# Substitutions in a nanobody directed against a Fusobacterium YopX domain protein

The target was a YopX protein domain-containing protein from Fusobacterium.

Target sequence: MSFEVITVGIFKGSSYVITHIDDGRYNWYCGYVEVPKNHIYFEQHYDDINDIECHGGLTYSGYRFRDGAYYIGFDTNHFDSEPCNNVVFVENECLNIIDQLIKLNN

Starting nanobody, numbered sequentially along the chain: EVQLLESGGGEVQPGGSLRLSCAASGFTADIYVDSWYRQAPGKQREWVSIINTLGLSLYAESVKGRFTISRDNAKNTLYLQMSSLRAEDTAVYYCARSDFSTGRRRSYTPDYWGQGTLVTVKP

Modelled complex:
């Protein structure tokens, strides 16, 4: 099994990270979006975050990548992921999550 | 009131080039994926290329190295530069957009379609 960071980016002041996973039989992507410390979803578990819409729903929440940074995330390892299992879609979905976080903080 | 309008189709000899344009109007979302599809007579519509909000793009294997997708954000216009055209590239070409505004499941399938522009590569 391999795990690689493919992309690190910033959109509207928020950071995101895209990783690629290959377990020898299947490969997929994970998208991670940083939740700012002043956001209502900071340190919230993804099961308790109901207002963010993304491919397959959120599947990750936790501190990752750098000290003190909290992320939420999704993946393309689902039955219906095949058309979306590419970096172009995954990056765009990270942007959609960021936009949703911003709108909720207003 | 949203509209995607293709132009630039026509007849061309094998090995020739064409540039397709797709003017987008009436859209309010600022996060979207734009794409080109094509449909030859009697065939299913097939994906050609996609480009996301930040300009990251991918191509179908059959067109890689010959076609280039790009977008001019100031003109809200999507392009497909086609070169080294072959008879099998003959099709109606459609531009399409997927955006968050529809509330649909997050998938690759476009939410909006243009009317199409015909590209004919003469035998």
């Amino acid at each position: 099994m391999s795990f690689e960071v493919i992309t690190v980016g910033i959109f509207k002041g928020s950071s995101y990270v895209i990783t690629h996973i290959d377990d020898g039989r299947y490969n997929w992507y994970c998208g991670y979006v940083e939740v700012p410390k002043n956001h209502i979803y900071f340190e919230q578990h993804y099961d308790d975050i109901n207002d963010i819409e993304c491919h397959g729903g959120l599947t990750y929440s936790g501190y990752r990548f750098r000290d003190g940074a909290y992320y939420i995330g999704f993946d393309t390892n689902h039955f219906d992921s095949e058309p979306c299992n590419n970096v172009v879609f995954v990056e765009n979905e990270c942007l959609n999550i960021i936009d949703q976080l911003i709108k909720l903080n207003n | 009131e949203v509209q995607l309008l293709e132009s630039g189709g026509g007849e061309v000899q094998p090995g020739g080039s064409l540039r397709l344009s797709c003017a987008a109007s009436g859209f309010t979302a600022d996060i979207y994926v734009d794409s080109w599809y094509r449909q030859a007579p009697g065939k299913q519509r097939e994906w050609v290329s996609i480009i996301n909000t930040l300009g990251l793009s991918l191509y179908a294997e059959s067109v890689k190295g010959r076609f280039t997708i790009s977008r001019d954000n100031a003109k809200n216009t999507l392009y497909l530069q086609m070169s080294s055209l072959r008879a099998e590239d003959t099709a109606v070409y459609y531009c399409a957009r997927s955006d968050f505004s529809t509330g649909r499941r997050r998938s690759y399938t476009p939410d909006y379609w243009g009317q199409g522009t015909l590209v004919t590569v003469k035998p």

All structures and changes in binding were computed predictions, not measurements.

## Round 1: N52S+L58D

In the starting nanobody, the first template, N52 hydrogen-bonded to target E91 and the V88 backbone and lay against V88 and N92. L58, also in CDR2, touched target N86 and V88. With N52S+L58D in place, the binder was predicted to underperform the template, which was retained. No reliable binding geometry emerged. Serine may have been too short to preserve asparagine's bonds, although this round did not separate the substitutions.

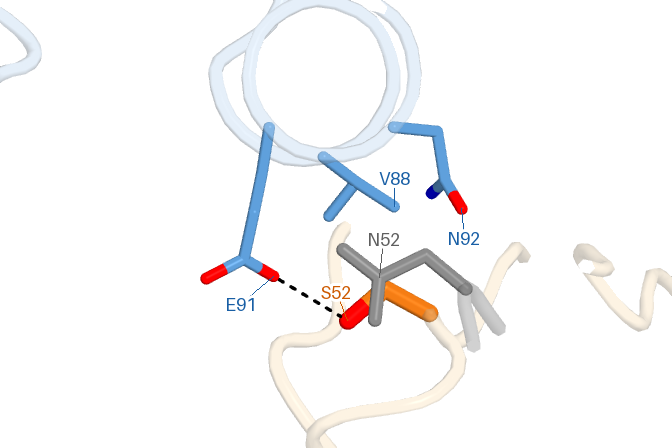
N52S near target V88, E91 and N92, with the old side chain gray, the new one orange and target residues blue. Here and below, any dashes link polar atoms that lie close in one sampled model; the discussion ignores those that don't recur across predictions.

## Round 2: I50Y+T53E

In CDR2, I50 rested on target V88, while T53 touched target L95 and hydrogen-bonded to N92 through both backbone and side chain. The predicted affinity of I50Y+T53E came out far behind the template's. Its contacts were unresolved, but either larger residue could have crowded the target helix.

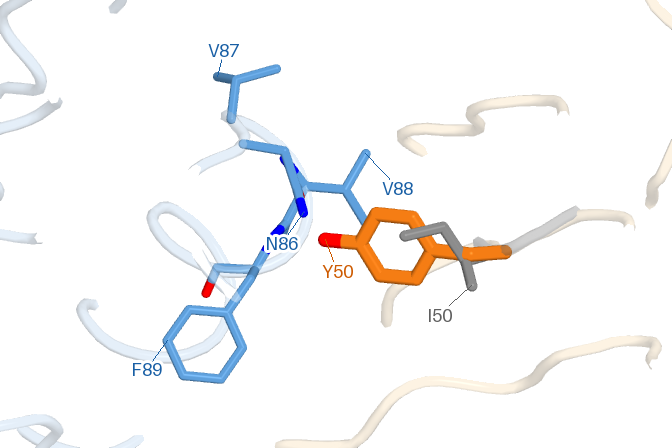
I50Y superimposed on the template's pose, beside target N86, V87, V88 and F89.

## Round 3: L58D

L58D alone replaced the leucine lying against target N86 and V88. Once it was introduced, the modelled interaction strengthened, and the variant became the template. D58 hydrogen-bonded to target N86, and binder L54 gained contact with target F11. A polar partner apparently suited the N86 amide, which implicated N52S in the first round's loss.

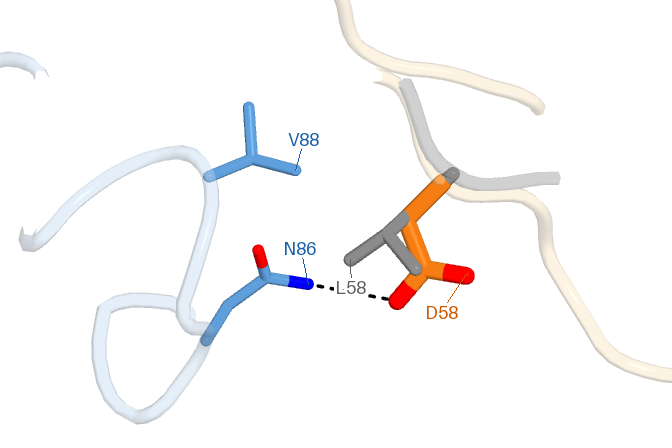
L58D beside target N86 and V88.

## Round 4: N52V+F100S

This pair replaced binder N52, bonded to target V88 and E91, and F100 in CDR3, which now touched target F89, N92 and N96. It was expected to weaken the complex greatly and was discarded. The binder could not be placed reliably; lost hydrogen bonds, lost aromatic packing or both may have been responsible.

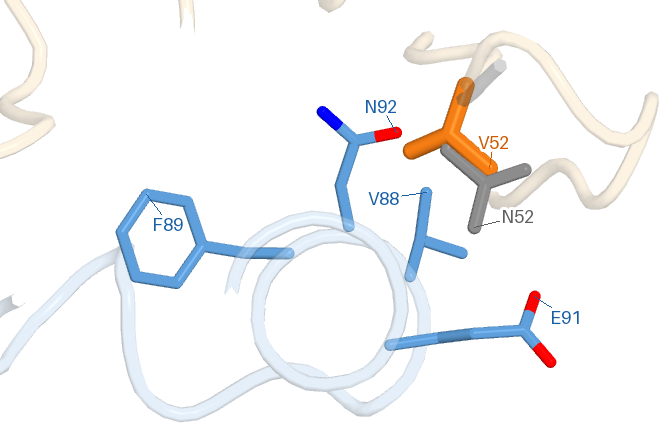
N52V superimposed on the template's pose, near target V88, F89, E91 and N92.

## Round 5: T53Y

T53Y removed the threonine that bonded to target N92 and touched L95. Were it adopted, the target was predicted to be held far more weakly. No dependable structure resulted, but a site fitted to threonine's short, hydroxyl-bearing side chain probably lacked room for a ring.

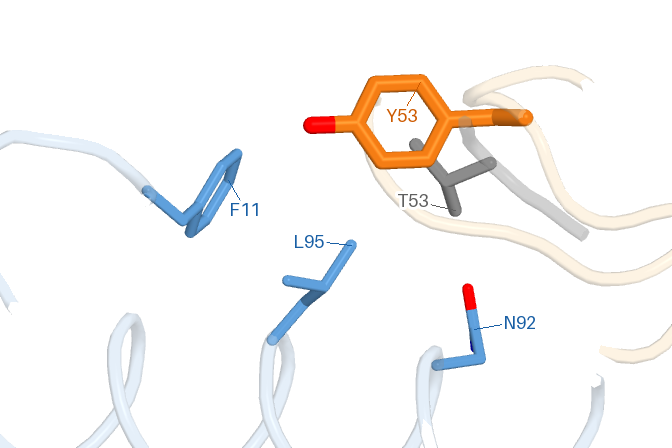
T53Y near target F11, N92 and L95.

## Round 6: N52I

N52I put a hydrocarbon in place of the amide bonded to target E91 and the V88 backbone. Assuming the binder acquired it, the complex was expected to be far less stable. Its geometry was uncertain, but the isoleucine side chain cannot form hydrogen bonds, a likely cause.

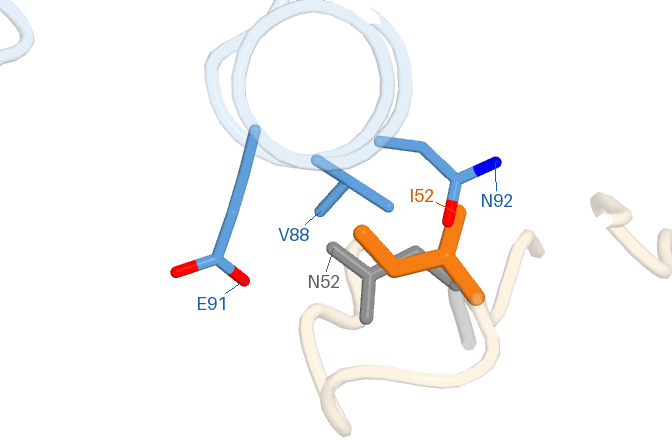
N52I overlaid on the template's pose, with target V88, E91 and N92.

## Round 7: N52V

N52V replaced the same partner of target V88 and E91, this time leaving binder F100 intact. With valine in place, the binder was predicted to fall far short of the template, again without a settled orientation. N52V thus sufficed for a large loss, suggesting that a compact hydrophobic group could not stand in for the amide.

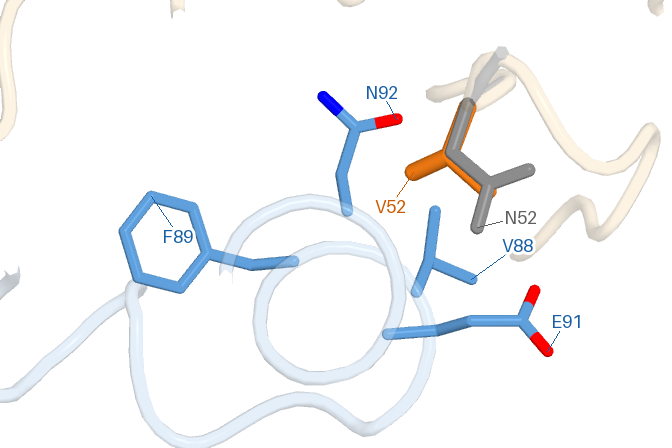
N52V overlaid on the template's pose, with target V88, F89, E91 and N92.

## Round 8: D30Y

D30 in CDR1 formed a salt bridge with target K12 while lying near the like charge of target D99. The computed affinity of D30Y, set against the template, came out far behind. Losing the salt bridge may have mattered in this template, although no trustworthy structure was available to show why.

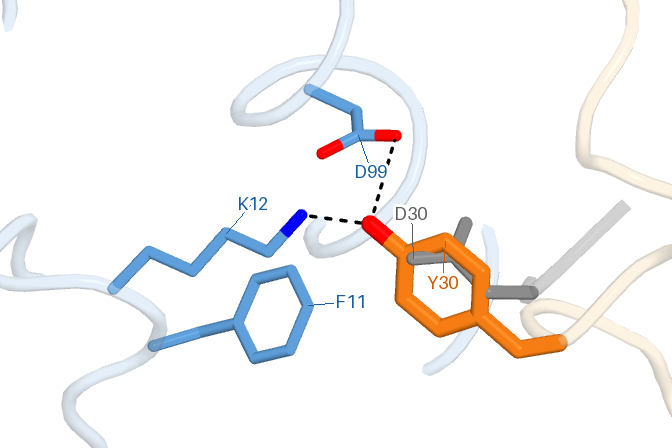
D30Y near target F11, K12 and D99.

## Round 9: I31D

I31 in CDR1 nestled against target F11, L95, N96 and D99. Once I31D was introduced, the predicted interaction weakened sharply. The new contacts could not be assigned, but a carboxylate would plausibly be ill suited to hydrophobic F11 and L95 and repelled by D99.

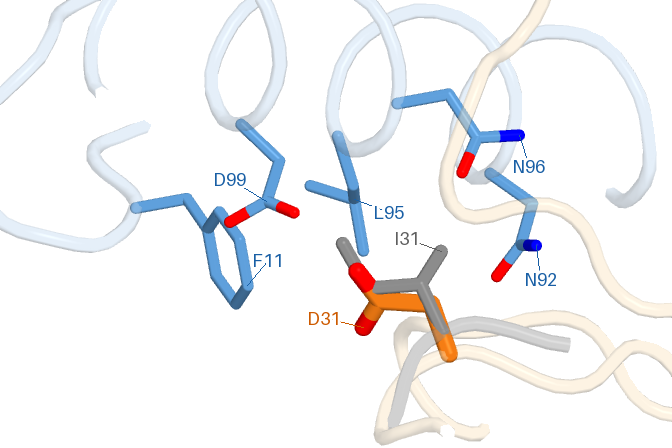
I31D superimposed on the template's pose, among target F11, N92, L95, N96 and D99.

## Round 10: L54Y+Y108R

L54 in CDR2 touched target F11, E91 and L95, and Y108 in CDR3 covered target P83, C84 and F89. L54Y+Y108R was expected to weaken the complex severely, and no credible arrangement was found. Extra bulk at position 54, or a charge on the largely nonpolar patch facing position 108, could have contributed.

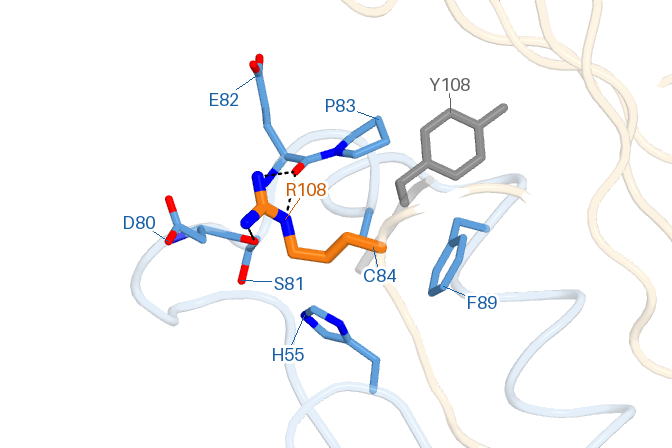
Y108R near target H55, D80, S81, E82, P83, C84 and F89.

## Round 11: S107L

S107 in CDR3 had no consistent contact with the target. Were S107L adopted, the target was predicted to be held about equally tightly, so the template stood. The leucine reached target D80, but a hydrocarbon presumably gained little from meeting a charged residue.

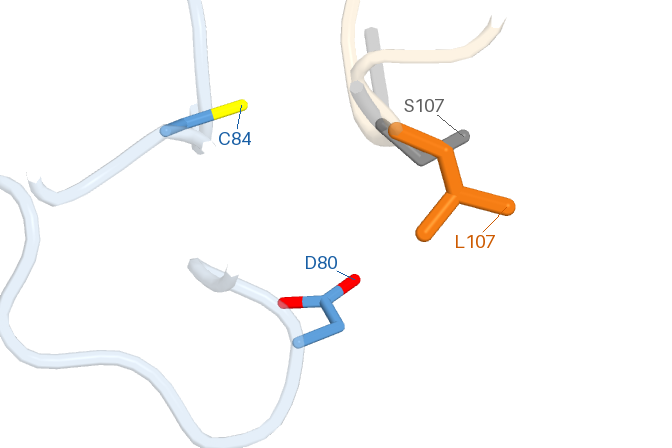
S107L beside target D80 and C84.

## Round 12: V33Y+Y108I

V33 in CDR1 lay against target N92, and binder Y108 against target P83, C84 and F89. Assuming the binder acquired V33Y+Y108I, the modelled complex would be less stable. Y33 touched target F89 instead of N92, while I108 kept tyrosine's partners. The ring may have fitted poorly at position 33, or isoleucine may have covered its patch less fully.

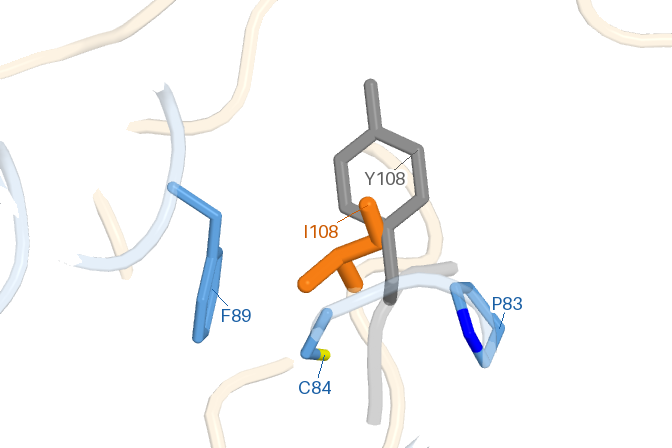
Y108I against target P83, C84 and F89.

## Round 13: Y32N+V33L

Both CDR1 residues engaged target N92, Y32 through a backbone hydrogen bond and V33 through packing. With Y32N+V33L in place, the binder was predicted to outperform the template, and both substitutions were carried forward alongside L58D. N32 and L33 made the same contacts as their predecessors, leaving the gain unexplained. Leucine may have fitted more snugly, but neither substitution was tested alone.

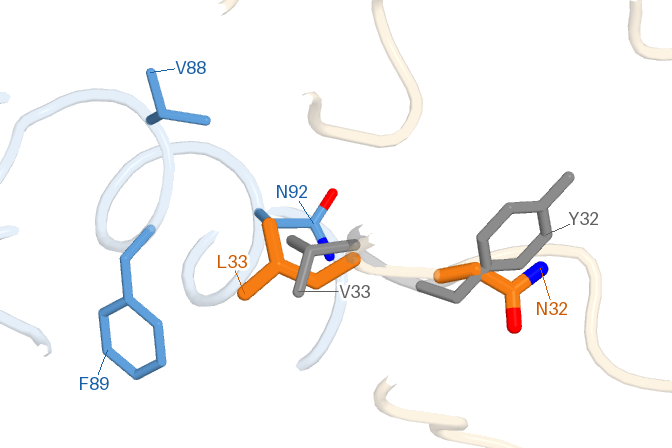
V33L and Y32N near target V88, F89 and N92.

## Round 14: D30Y+F100T

In the new template, D30 still paired with target K12, and F100 touched target N92 and N96. The predicted affinity of D30Y+F100T came out about even, and the pair was not kept. Y30 leaned on target K12 and hydrogen-bonded to it and D99. T100 only grazed target N96, which binder I31 also reached. These contacts may have offset those lost, although they did not explain why D30Y had fared so differently in the earlier template.

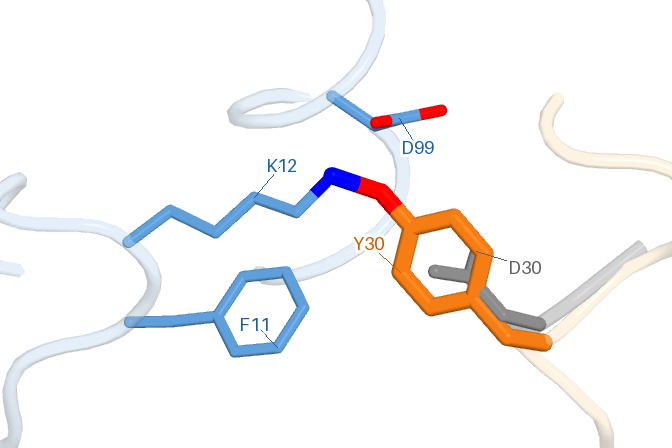
D30Y beside target F11, K12 and D99.

## Round 15: L54F

L54F enlarged the leucine resting on target F11, E91 and L95. Once it was introduced, the computed interaction weakened greatly. F54 nevertheless kept those partners and added target Y16, while binder I31 gained target N96. The contacts did not account for the loss; an aromatic ring may have strained the fit, as was also possible with L54Y.

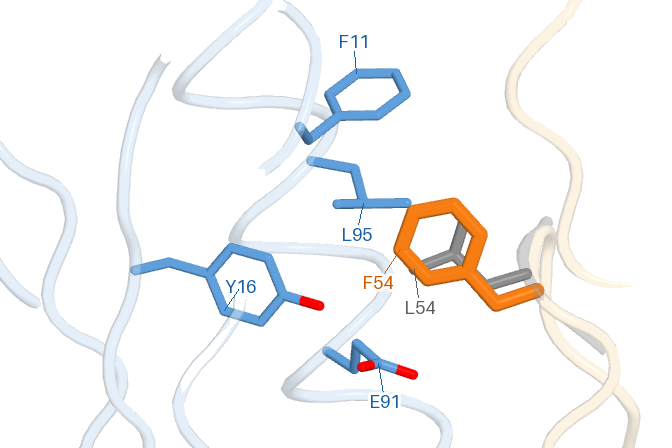
L54F among target F11, Y16, E91 and L95.

## Round 16: D30N+I31R

Binder D30 supplied the salt bridge to target K12, and I31 touched target F11, L95 and D99. D30N+I31R was expected to weaken the complex greatly, and its binding mode was unresolved. Neutralizing D30 or pressing arginine onto a hydrophobic surface may have outweighed any attraction to target D99.

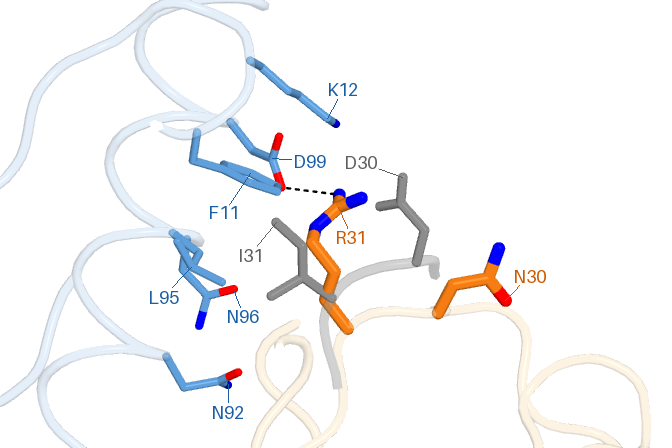
I31R and D30N near target F11, K12, N92, L95, N96 and D99.

## Round 17: I31R+T53P

Binder I31 and T53 both touched target L95, with I31 also meeting F11 and D99, and T53 bonding to N92. Were I31R+T53P adopted, the target was predicted to be held far more weakly. No reliable complex was obtained. Proline lacks both a hydroxyl and a backbone NH, so lost bonds to target N92 may have compounded a poorly placed arginine.

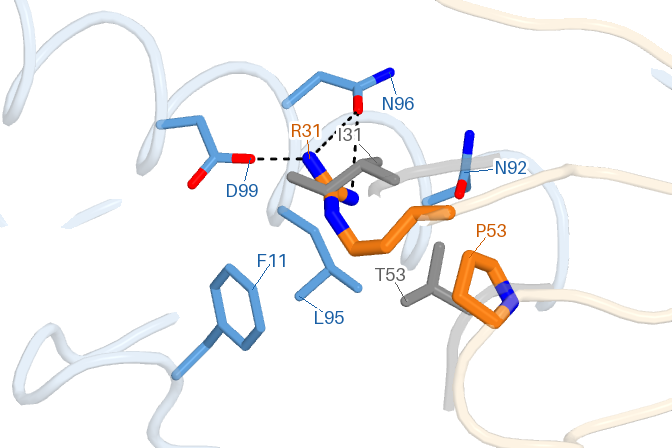
I31R and T53P near target F11, N92, L95, N96 and D99.

## Round 18: L33F

L33F replaced the leucine lying against target N92. Assuming the binder acquired it, the complex was expected to be less stable, and leucine was retained. F33 touched target V88 and F89 as well as N92. Together with the variant containing V33Y, this suggested that a ring was too bulky here despite its longer reach.

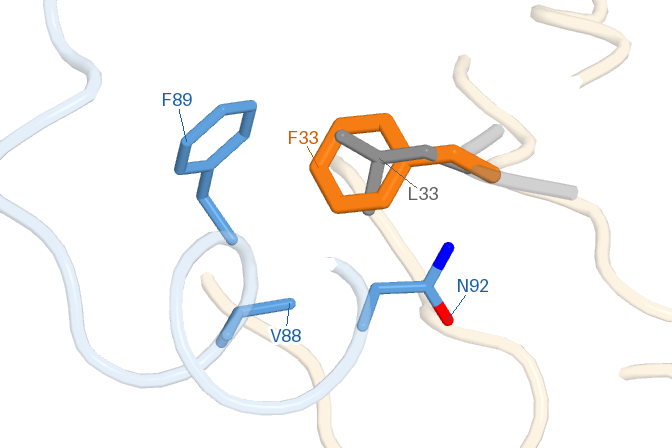
L33F beside target V88, F89 and N92.

## Y32N+V33L+L58D and the preferences of the target

The highest-ranked design carried Y32N+V33L+L58D. It was predicted to bind far better than the starting nanobody, with moderate confidence in the modelled interface.

Final sequence: EVQLLESGGGEVQPGGSLRLSCAASGFTADINLDSWYRQAPGKQREWVSIINTLGLSDYAESVKGRFTISRDNAKNTLYLQMSSLRAEDTAVYYCARSDFSTGRRRSYTPDYWGQGTLVTVKP

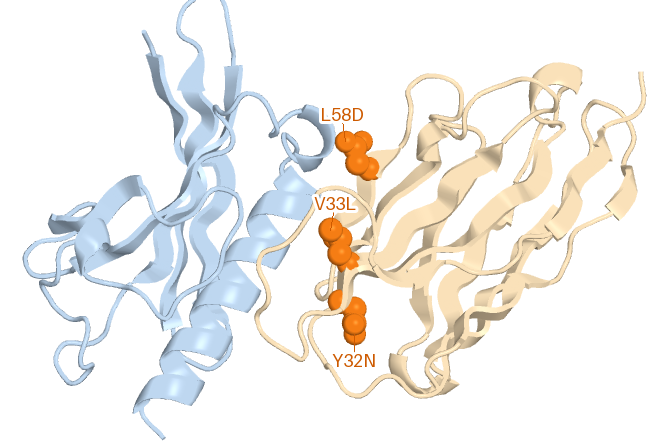
The final complex, with the target pale blue, the binder pale orange and the side chains of Y32N+V33L+L58D as orange spheres.

The predictions favored a binder that met the target's helical surface from V87 to D99 with closely fitted CDR1 and CDR2 residues. Its polar core was N52, bonded to target V88 and E91, and T53, bonded to target N92. Aliphatic side chains surrounded this core: I31 and L54 on target F11 and L95, and I50 and L56 on target V88. Leucine at position 33 was favored together with N32. Aspartate was preferred to leucine at position 58, although its bond to target N86 did not persist in the final model. In CDR3, F100 and Y108 supplied aromatic packing, but neither was varied alone.

The predictions argued against hydrophobic replacements for N52, charge at position 31, and aromatic rings at positions 33, 53 and 54, even where a ring touched more of the target. Opposite target K12, they supported keeping D30, since tyrosine was tolerated there in only one of two settings.